# Nanobody mutations at the interface with a Bacillales adhesin

The target, an adhesin from Bacillales or possibly one domain of it: MKITEVAENKLLEMIKENGAQGIRFYFAGQGCCGPQLGVSLDSPETTDKVLMINKIQVAMDERVQDMTEAVVIDFTEGGLVLSGLPEQNC

The starting binder, a nanobody of 123 residues: QVQLQESGGGLVQAGGSLRLSCTTSGFTLRYFPTSWFRQAPGEEREFVGAISSYGGSTDYADSVKGRFTISRDNAKNTFYLQMNSLKTEDTAVYYCAASLFDDRRSPRLVSYWGQGTQVTVSS

The two are predicted to dock like this:
């Protein structure tokens, strides 16, 4: 997982404003094409893998950890964007 | 504790109008792109419309474009779906959603969901 400098700066602002510790990739249920993930500002669960990407604390549910390996988080005119998630082919 | 709560659902005749509201708490709404989805029985949840956190850019499903309008009031931590020219095909449970990322059409990256409100359009 990579976070661009622009996205990191924006995330730090959001984390501070919301009193959060970082971002969390969570298991959002089983879809027709495999596990679904979500992303929130919630605190880590005890079983999460937690790591630092630059200055951002990132927690990951073990069920979605592999899906995030190629993820790139960036910031554009429309806001934060995420790319590099596995394709969903049903 | 983060909460999104829909209100304003109900029964309306075809051709009528309805305004849905989503009241949020436990986070600073202005930083989050927001969206509406709907789900009819036995179907997958369908994108309806979204509005960006910055610039107010909107996007709509083709089936509702020109009839539905999404808007937001960050000072009130509330965003809205104005539904005009309603059709029986619009009958569904409507969900509001907020995301960290501007991935408007996909439920895949939704951070927080509302519990849903029923909209029923009679002929």
């Amino acid at each position: 997982m990579k976070i661009t400098e622009v996205a990191e700066n924006k995330l730090l602002e959001m984390i501070k404003e919301n009193g959060a510790q970082g971002i969390r990739f969570y298991f959002a249920g089983q879809g027709c094409c495999g596990p679904q993930l979500g992303v929130s500002l919630d605190s880590p669960e005890t079983t999460d893998k937690v790591l630092m990407i630059n200055k951002i604390q990132v927690a990951m549910d073990e069920r979605v950890q592999d899906m995030t390996e190629a993820v790139v988080i960036d910031f554009t005119e429309g806001g934060l964007v995420l790319s590099g998630l596995p394709e969903q082919n049903c | 504790q983060v909460q999104l709560q829909e209100s304003g659902g109900g029964l309306v005749q075809a051709g009528g109008s309805l305004r849905l509201s989503c009241t949020t708490s436990g986070f600073t709404l202005r930083y989050f792109p927001t969206s509406w989805f709907r789900q009819a029985p036995g179907e997958e949840r369908e994108f309806v419309g979204a509005i960006s956190s910055y610039g107010g850019s909107t996007d709509y499903a083709d089936s509702v474009k020109g009839r539905f309008t999404i808007s937001r009031d960050n000072a009130k931590n509330t965003f809205y779906l104005q539904m005009n020219s309603l059709k029986t095909e619009d009958t569904a449970v409507y969900y509001c959603a907020a995301s960290l990322f501007d991935d408007r059409r996909s439920p895949r990256l939704v951070s927080y969901w509302g519990q849903g409100t029923q909209v029923t359009v009679s002929s």

The site lies mostly on the target's strands, around Val39 to Leu41 and Leu80 to Leu82, beside a helix carrying Met14, Glu17 and Asn18. The starting binder meets the strands mainly with its CDR3 loop and the helix with CDR1. Numbering is sequential along each chain, with no antibody scheme. All structures and binding outcomes here are computed, not measured.

Each design mutates the best binder so far, called the incumbent, and is compared with it.

## CDR3 and the target's strands

Binder Leu109 rests against target Leu82 and Leu85. Is aspartate in place of Leu109 beneficial, detrimental or neutral?

Prediction: Detrimental. No reliable pose emerges, but a charged group probably pays to shed water beside these nonpolar side chains.

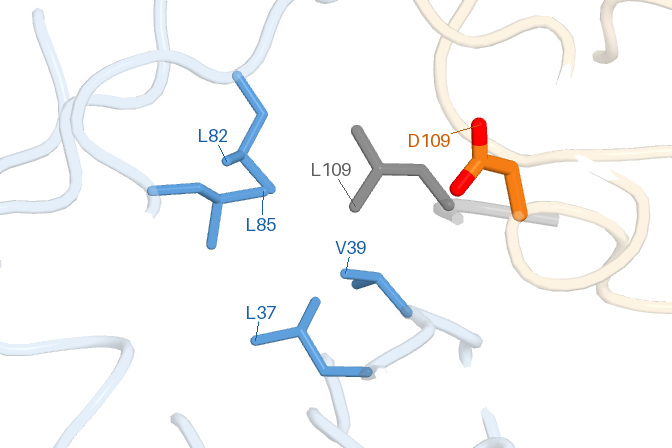
Aspartate in place of Leu109, with the old side chain gray, the new one orange, and target Leu37, Val39, Leu82 and Leu85 blue. Only one of the repeated predictions is pictured each time, with dashes for its possible hydrogen bonds; some don't hold up in repeat predictions, and the text doesn't count them.

Binder Asp102 pairs backbones with target Leu80. Binder Ser111 hydrogen-bonds to target Tyr26 and Val39, binder Tyr112 to target Leu41, and both touch target Ser40. True or false: glutamine in place of Asp102, leucine in place of Ser111 and methionine in place of Tyr112 would cost some binding?

Prediction: True, much binding is lost, and the binder's placement is uncertain. Crowding at 111 is plausible, though the mutations cannot be separated.

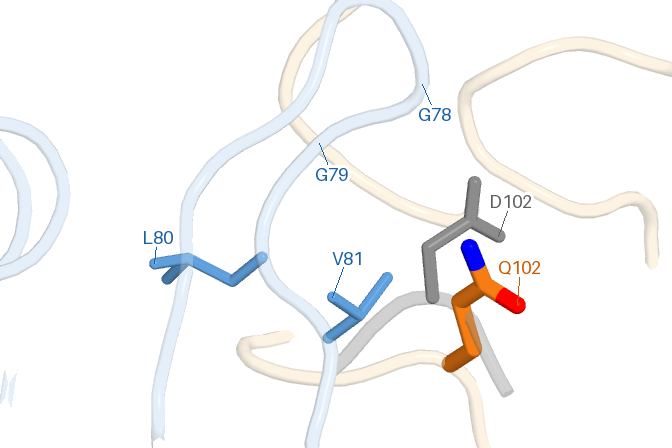
Glutamine in place of Asp102, near target Gly78, Gly79, Leu80 and Val81.

What would you expect from leucine in place of Tyr112 alone, where tyrosine touches the target's Ser40 and bonds to its Leu41 backbone?

Prediction: Expect weaker binding, likely. The new contacts are unresolved; a branched side chain may cover this surface less well than a flat ring.

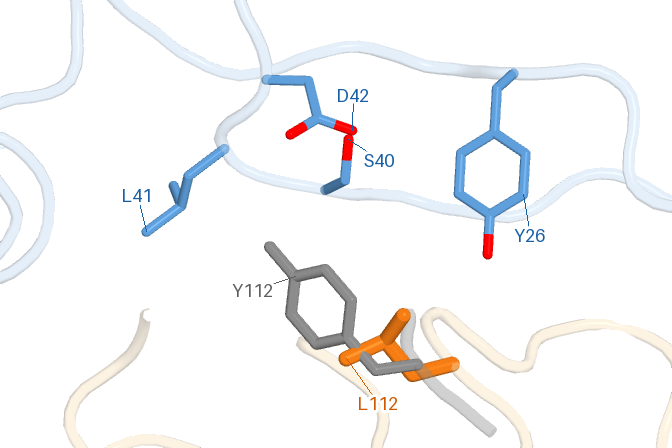
Leucine in place of Tyr112, near target Tyr26, Ser40, Leu41 and Asp42.

Binder Leu100 lies across target Val39, Ser40 and Leu41. Which label fits tyrosine in place of Leu100: beneficial, detrimental or neutral?

Prediction: Strongly detrimental, with no dependable pose. The larger, polar-tipped ring may not fit the space that leucine fills.

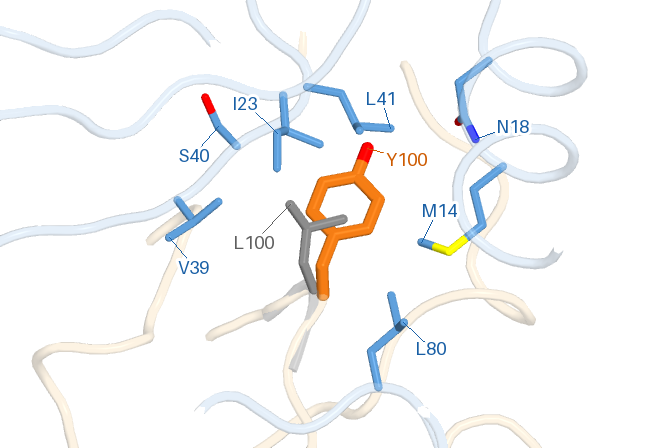
Tyrosine in place of Leu100, laid onto the incumbent's pose, near target Met14, Val39, Ser40 and Leu41.

Binder Phe101 sits among target Val39, Ile73, Leu80, Val81 and Leu82. Binder Arg108 touches target Leu85 and Gln88 and bonds to the target's Pro86 backbone, while binder Leu109 meets target Leu82 and Leu85. True or false: leucine in place of both Phe101 and Arg108, with aspartate in place of Leu109, would weaken binding?

Prediction: True, binding is lost, and no clear arrangement is found. The aspartate is unfavorable by itself, so this says little about either leucine.

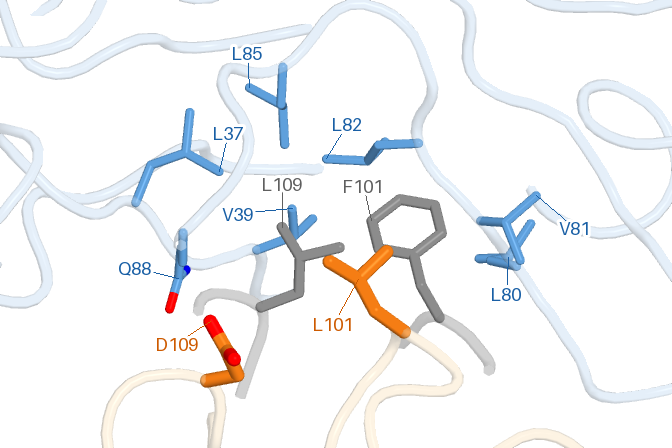
Leucine in place of Phe101 and aspartate in place of Leu109, near target Val39, Leu80, Leu82 and Leu85.

## The loops around target Val39 and Leu41

Binder Phe32 touches target Leu41, while binder Asp102 and Arg108 bond to the target backbone at Leu80 and Pro86. What would you expect from leucine in place of Phe32, threonine in place of Asp102 and lysine in place of Arg108?

Prediction: Probably weaker binding. Without a trustworthy pose, contacts cannot explain the loss.

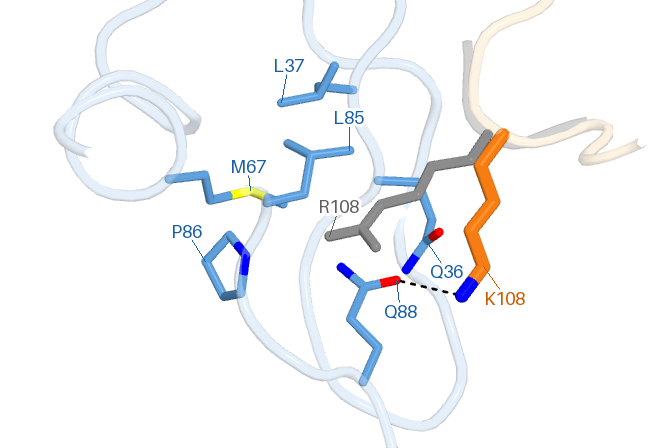
Lysine in place of Arg108, near target Gln36, Leu85, Pro86 and Gln88.

The backbones of binder Val110 and Ser111 bond to target Tyr26, and that of binder Asp102 to target Leu80. Choose a label for phenylalanine in place of Asp102, leucine in place of Val110 and threonine in place of Ser111: beneficial, detrimental or neutral?

Prediction: Detrimental by a wide margin, with the pose in doubt. Each mutation adds bulk where the backbone approaches the target, which may hold the chains apart.

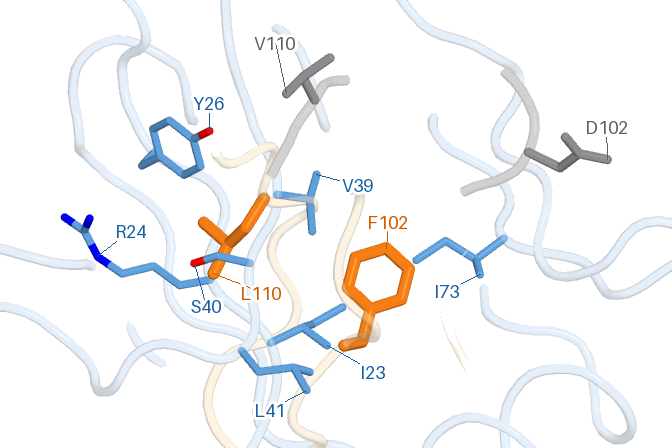
Phenylalanine in place of Asp102 and leucine in place of Val110, laid onto the incumbent's pose, with target Tyr26, Val39 and Ser40.

Binder Asp102 pairs with target Leu80, binder Arg108 reaches target Leu85, Pro86 and Gln88, and binder Ser111 meets target Tyr26, Val39 and Ser40. True or false: valine in place of Asp102, glutamine in place of Arg108 and alanine in place of Ser111 would cost some binding?

Prediction: False; the design gains binding and becomes the incumbent. Val102 keeps the backbone pairing and adds packing against target Gly79. Gln108 only grazes the target, Ala111 retains contact with target Ser40, and binder Thr28 now touches target Glu17. Valine's preference for extended backbones may help, but the credit belongs to the set.

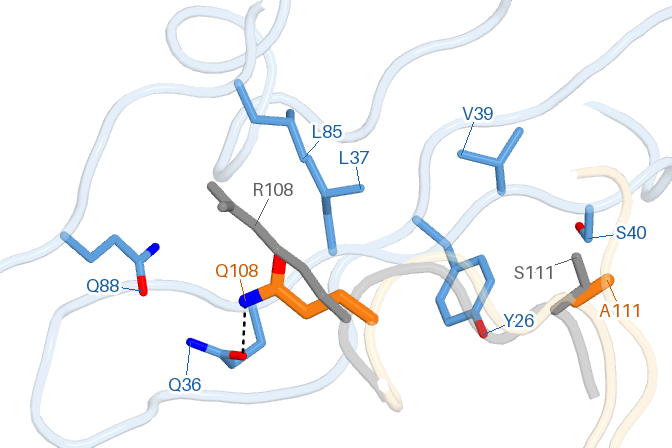
Glutamine in place of Arg108 and alanine in place of Ser111, near target Tyr26, Gln36, Ser40 and Leu85.

Binder Leu109 now leans on target Leu82. What would you expect from glycine in place of Leu109?

Prediction: Expect stronger binding, probably, and the glycine is carried forward. Binder Gly109 and Val110 form backbone-to-backbone hydrogen bonds with target Leu37 and Val39, respectively. Binder Gln108 settles against the target's Gln36 and bonds to its Leu37 backbone. Small, flexible glycine seems to let the loop lie along the target strand, repaying the lost side-chain contact.

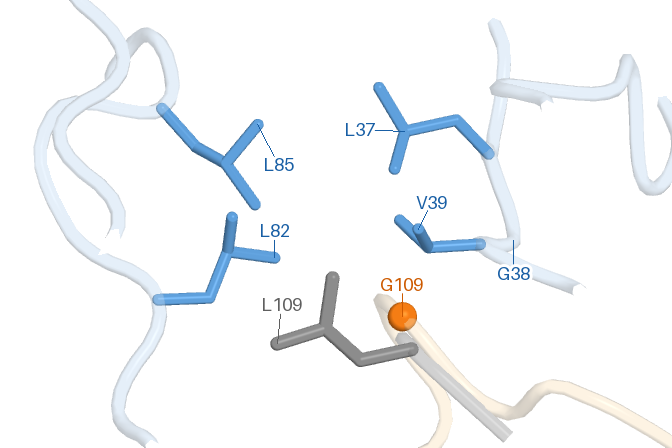
Glycine in place of Leu109, near target Leu37, Gly38, Val39 and Leu82.

## The CDR1 edge and the CDR3 backbone

The backbones of binder Thr28 and Ala111 bond to target Asn18 and Tyr26, respectively, while binder Thr34 has no lasting contact. Are asparagine in place of Thr28, glycine in place of Thr34 and serine in place of Ala111 together beneficial, detrimental or neutral?

Prediction: Detrimental. Both bonds survive, and binder Ser111 and Gln108 add bonds to the target backbone at Val39 and Pro35, though position 111 stops packing against target Ser40. The contacts offer no clear cause.

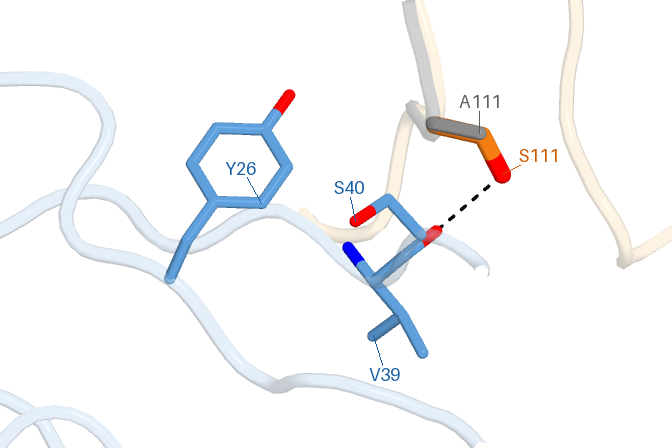
Serine in place of Ala111, near target Tyr26, Val39 and Ser40.

Binder Thr28, Val102 and Gly109 bond through their backbones to target Asn18, Leu80 and Leu37, and the valine also covers target Gly78 and Gly79. True or false: serine in place of Thr28, asparagine in place of Val102 and proline in place of Gly109 would weaken binding?

Prediction: True, binding is lost. Ser28 adds a bond to target Glu17, but Asn102 leaves the two glycines. Pro109 contacts target Gly38, Val39 and Leu82 while losing the backbone bond, plausibly because proline has no amide hydrogen and little flexibility.

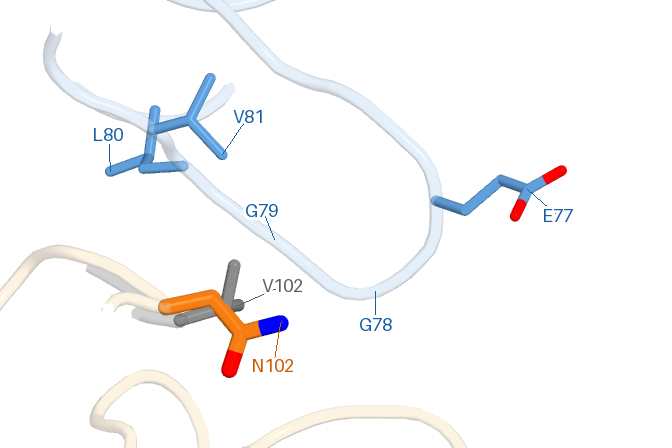
Asparagine in place of Val102, near target Gly78, Gly79 and Leu80.

Binder Ala111 touches target Ser40 and bonds to target Tyr26. What would you expect from serine in place of Ala111 by itself?

Prediction: Expect weaker binding, likely. Serine keeps both contacts and adds a hydrogen bond to the target's Val39 backbone. That bond may not repay the cost of taking a hydroxyl out of water.

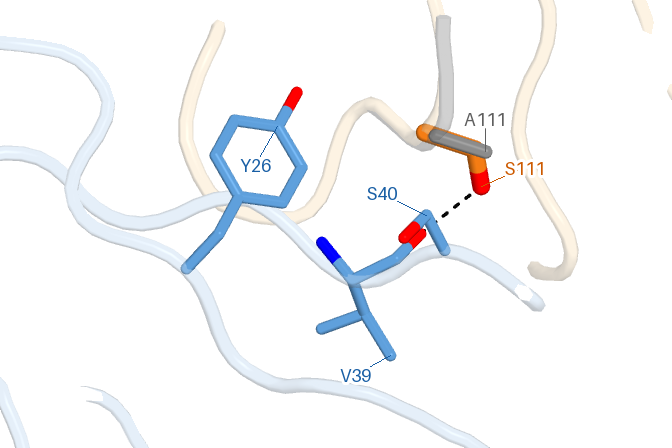
Serine in place of Ala111, beside target Tyr26, Val39 and Ser40.

Binder Gln108 touches the target's Gln36 and Leu85 and bonds to its Leu37 backbone. Binder Thr28 still meets target Asn18, and binder Val102 target Gly78 to Leu80. Which label fits asparagine in place of both Thr28 and Val102, with lysine in place of Gln108: beneficial, detrimental or neutral?

Prediction: Strongly detrimental, and the binder cannot be placed reliably. Giving up valine's packing and glutamine's amide may loosen CDR3 at two points.

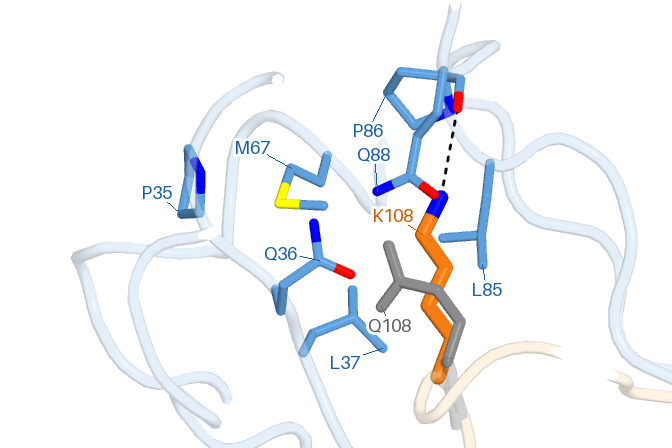
Lysine in place of Gln108, near target Gln36, Leu37 and Leu85.

Binder Gly109 pairs backbones with target Leu37. True or false: aspartate in place of Gly109 would cost some binding?

Prediction: True, and the loss is large. Asp109 only brushes target Leu37, and binder Gln108, Val110 and Ala111 lose their bonds to target Leu37, Val39 and Tyr26. New contacts elsewhere, with target Glu17 and Phe75, do not compensate. A charged side chain here appears to pry the loop off the strand.

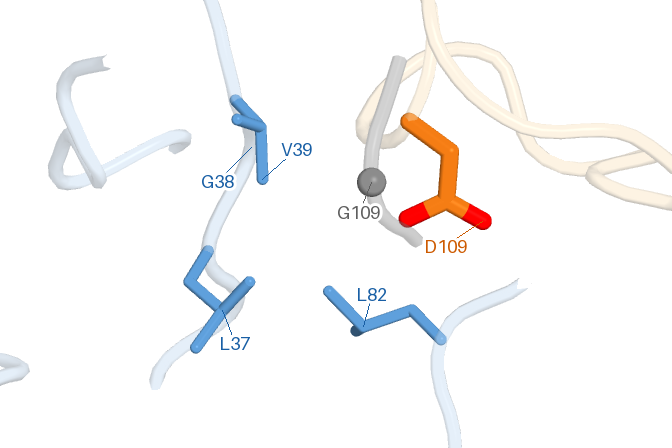
Aspartate in place of Gly109, near target Leu37, Gly38, Val39 and Leu82.

## The nonpolar center and its rim

Binder Tyr54, in CDR2, skims target Lys10. Binder Leu100 touches target Val39 and Leu41, and binder Phe101 fills the patch around target Ile73 and Leu82. What would you expect from arginine in place of Tyr54, isoleucine in place of Leu100 and glycine in place of Phe101?

Prediction: Expect much weaker binding, in a different pose. Arg54 forms a salt bridge with target Glu77 and Ile100 meets target Val39, Ser40 and Leu80, but Gly101 scarcely reaches target Leu80. Losing the ring is a likely cause, though it is not isolated here.

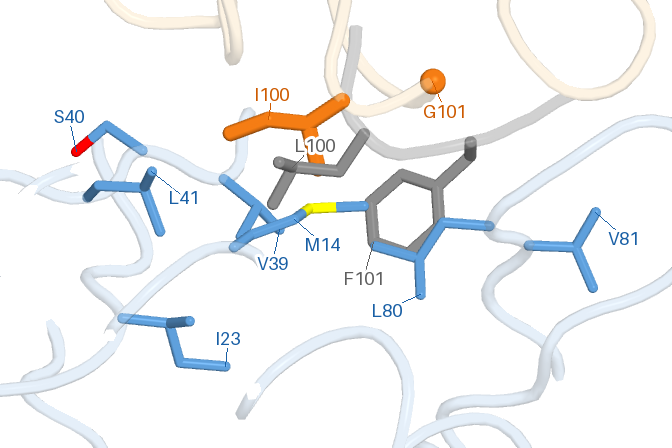
Isoleucine in place of Leu100 and glycine in place of Phe101, near target Val39, Leu41 and Leu80.

Binder Thr28 bonds through its backbone to target Asn18, while binder Pro33 and Ser53 make no persistent contact. Is asparagine in place of Thr28, with alanine in place of both Pro33 and Ser53, beneficial, detrimental or neutral?

Prediction: Beneficial, and all three join the incumbent. Asn28 keeps the same bond and neither alanine engages the target, so contacts do not explain the gain. An effect on loop shape is possible.

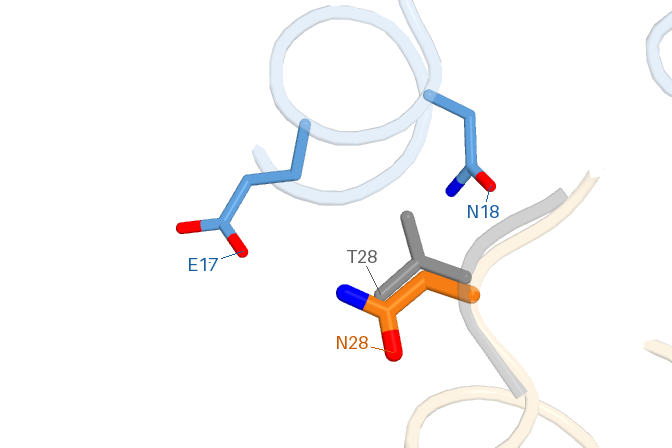
Asparagine in place of Thr28, near target Glu17 and Asn18.

Binder Tyr54 now hydrogen-bonds to target Lys10, binder Gln108 to target Leu37 and Gln88, and binder Tyr112 to target Leu41. True or false: glutamate in place of Tyr54, leucine in place of Gln108 and lysine in place of Tyr112 would weaken binding?

Prediction: True, much binding is lost. Glu54 has no stable partner, and Lys112 hardly reaches target Tyr26. Leu108 nestles against target Leu37, Leu82 and Leu85, but binder Gly109 loses its backbone pairing. Binder Glu44 and Leu100 also release target Cys32 and Met14. The new nonpolar packing apparently cannot replace these interactions.

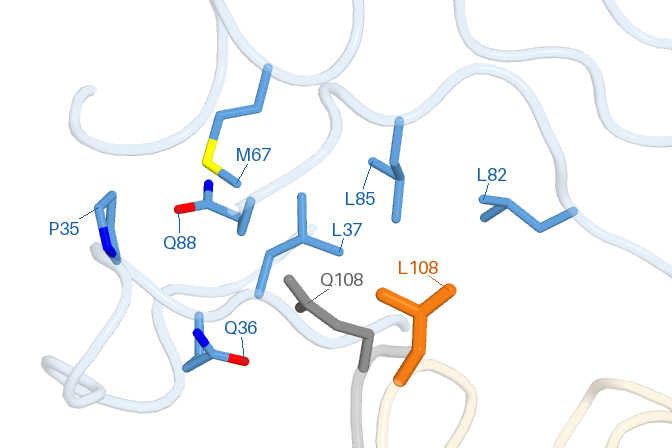
Leucine in place of Gln108, near target Gln36, Leu37, Leu82 and Leu85.

Binder Asp103 makes no sustained contact with the target. What would you expect from serine in place of Asp103?

Prediction: Probably stronger binding, and the serine is kept. It makes no sustained contact either, but binder Tyr31 gains packing and a hydrogen bond with target Glu13, and binder Tyr54 rests on target Lys10. The effect looks indirect, perhaps from removing a negative charge near an acidic protein.

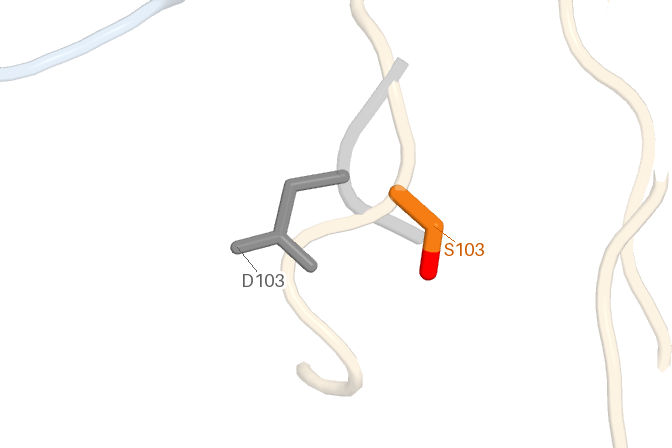
Serine in place of Asp103, with no target residue close enough to be drawn.

Binder Phe101 contacts target Val39, Ile73, Leu80, Val81 and Leu82. Is isoleucine in place of Phe101 beneficial, detrimental or neutral?

Prediction: Strongly detrimental. Ile101 reaches only target Leu80 and Leu82. Binder Leu100 trades target Met14 for Ser40, and binder Tyr54 picks up target Phe75. Being nonpolar seems insufficient here without the ring's reach and breadth.

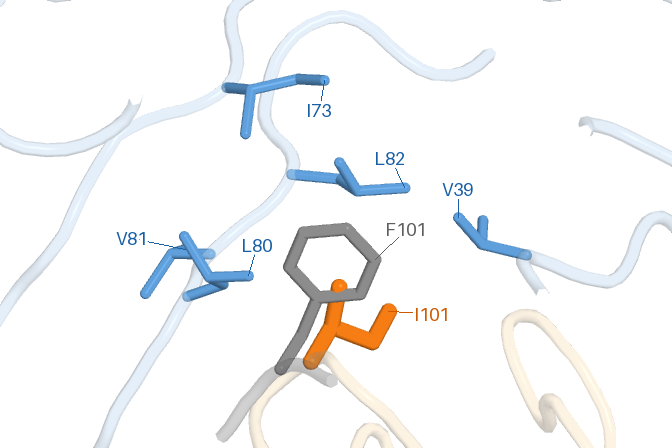
Isoleucine in place of Phe101, near target Val39, Ile73, Leu80, Val81 and Leu82.

## The whole interface

The best design overall: QVQLQESGGGLVQAGGSLRLSCTTSGFNLRYFATSWFRQAPGEEREFVGAISAYGGSTDYADSVKGRFTISRDNAKNTFYLQMNSLKTEDTAVYYCAASLFVSRRSPQGVAYWGQGTQVTVSS

It carries Asn28, Ala33, Ala53, Val102, Ser103, Gln108, Gly109 and Ala111. It is predicted to bind far better than the starting nanobody, through a confidently modelled interface.

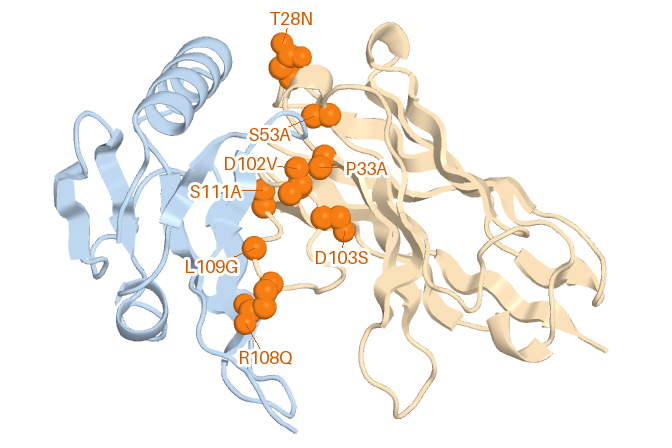
The final complex, with the target pale blue, the binder pale orange and the side chains that differ from the start as orange spheres.

What does this target want from a binder?

The predictions favor a nonpolar center in CDR3: leucine at 100 against target Met14, Val39 and Leu41, and phenylalanine at 101 between target Val39, Ile73 and Leu80 to Leu82. They also favor backbone pairing on both sides. Binder Val102 pairs with target Leu80 while covering the neighboring glycines, and binder Gly109 and Val110 pair with target Leu37 and Val39.

Single mutations support glycine at 109, alanine at 111, tyrosine at 112 and serine over aspartate at 103. Valine at 102, glutamine at 108 and the mutations at 28, 33 and 53 are supported only in combination. At the rim, the best model keeps aromatic residues, with binder Tyr31 on the target helix, binder Phe32 on target Leu41 and binder Tyr54 on target Lys10 and Gly79.

The predictions disfavor tyrosine at 100, loss of the ring at 101 or 112, aspartate at 109 and, in every design that introduces one, a side chain larger than alanine at 111. Along the target's Leu37 to Val39 strand, they favor a close backbone approach over extra side-chain contacts.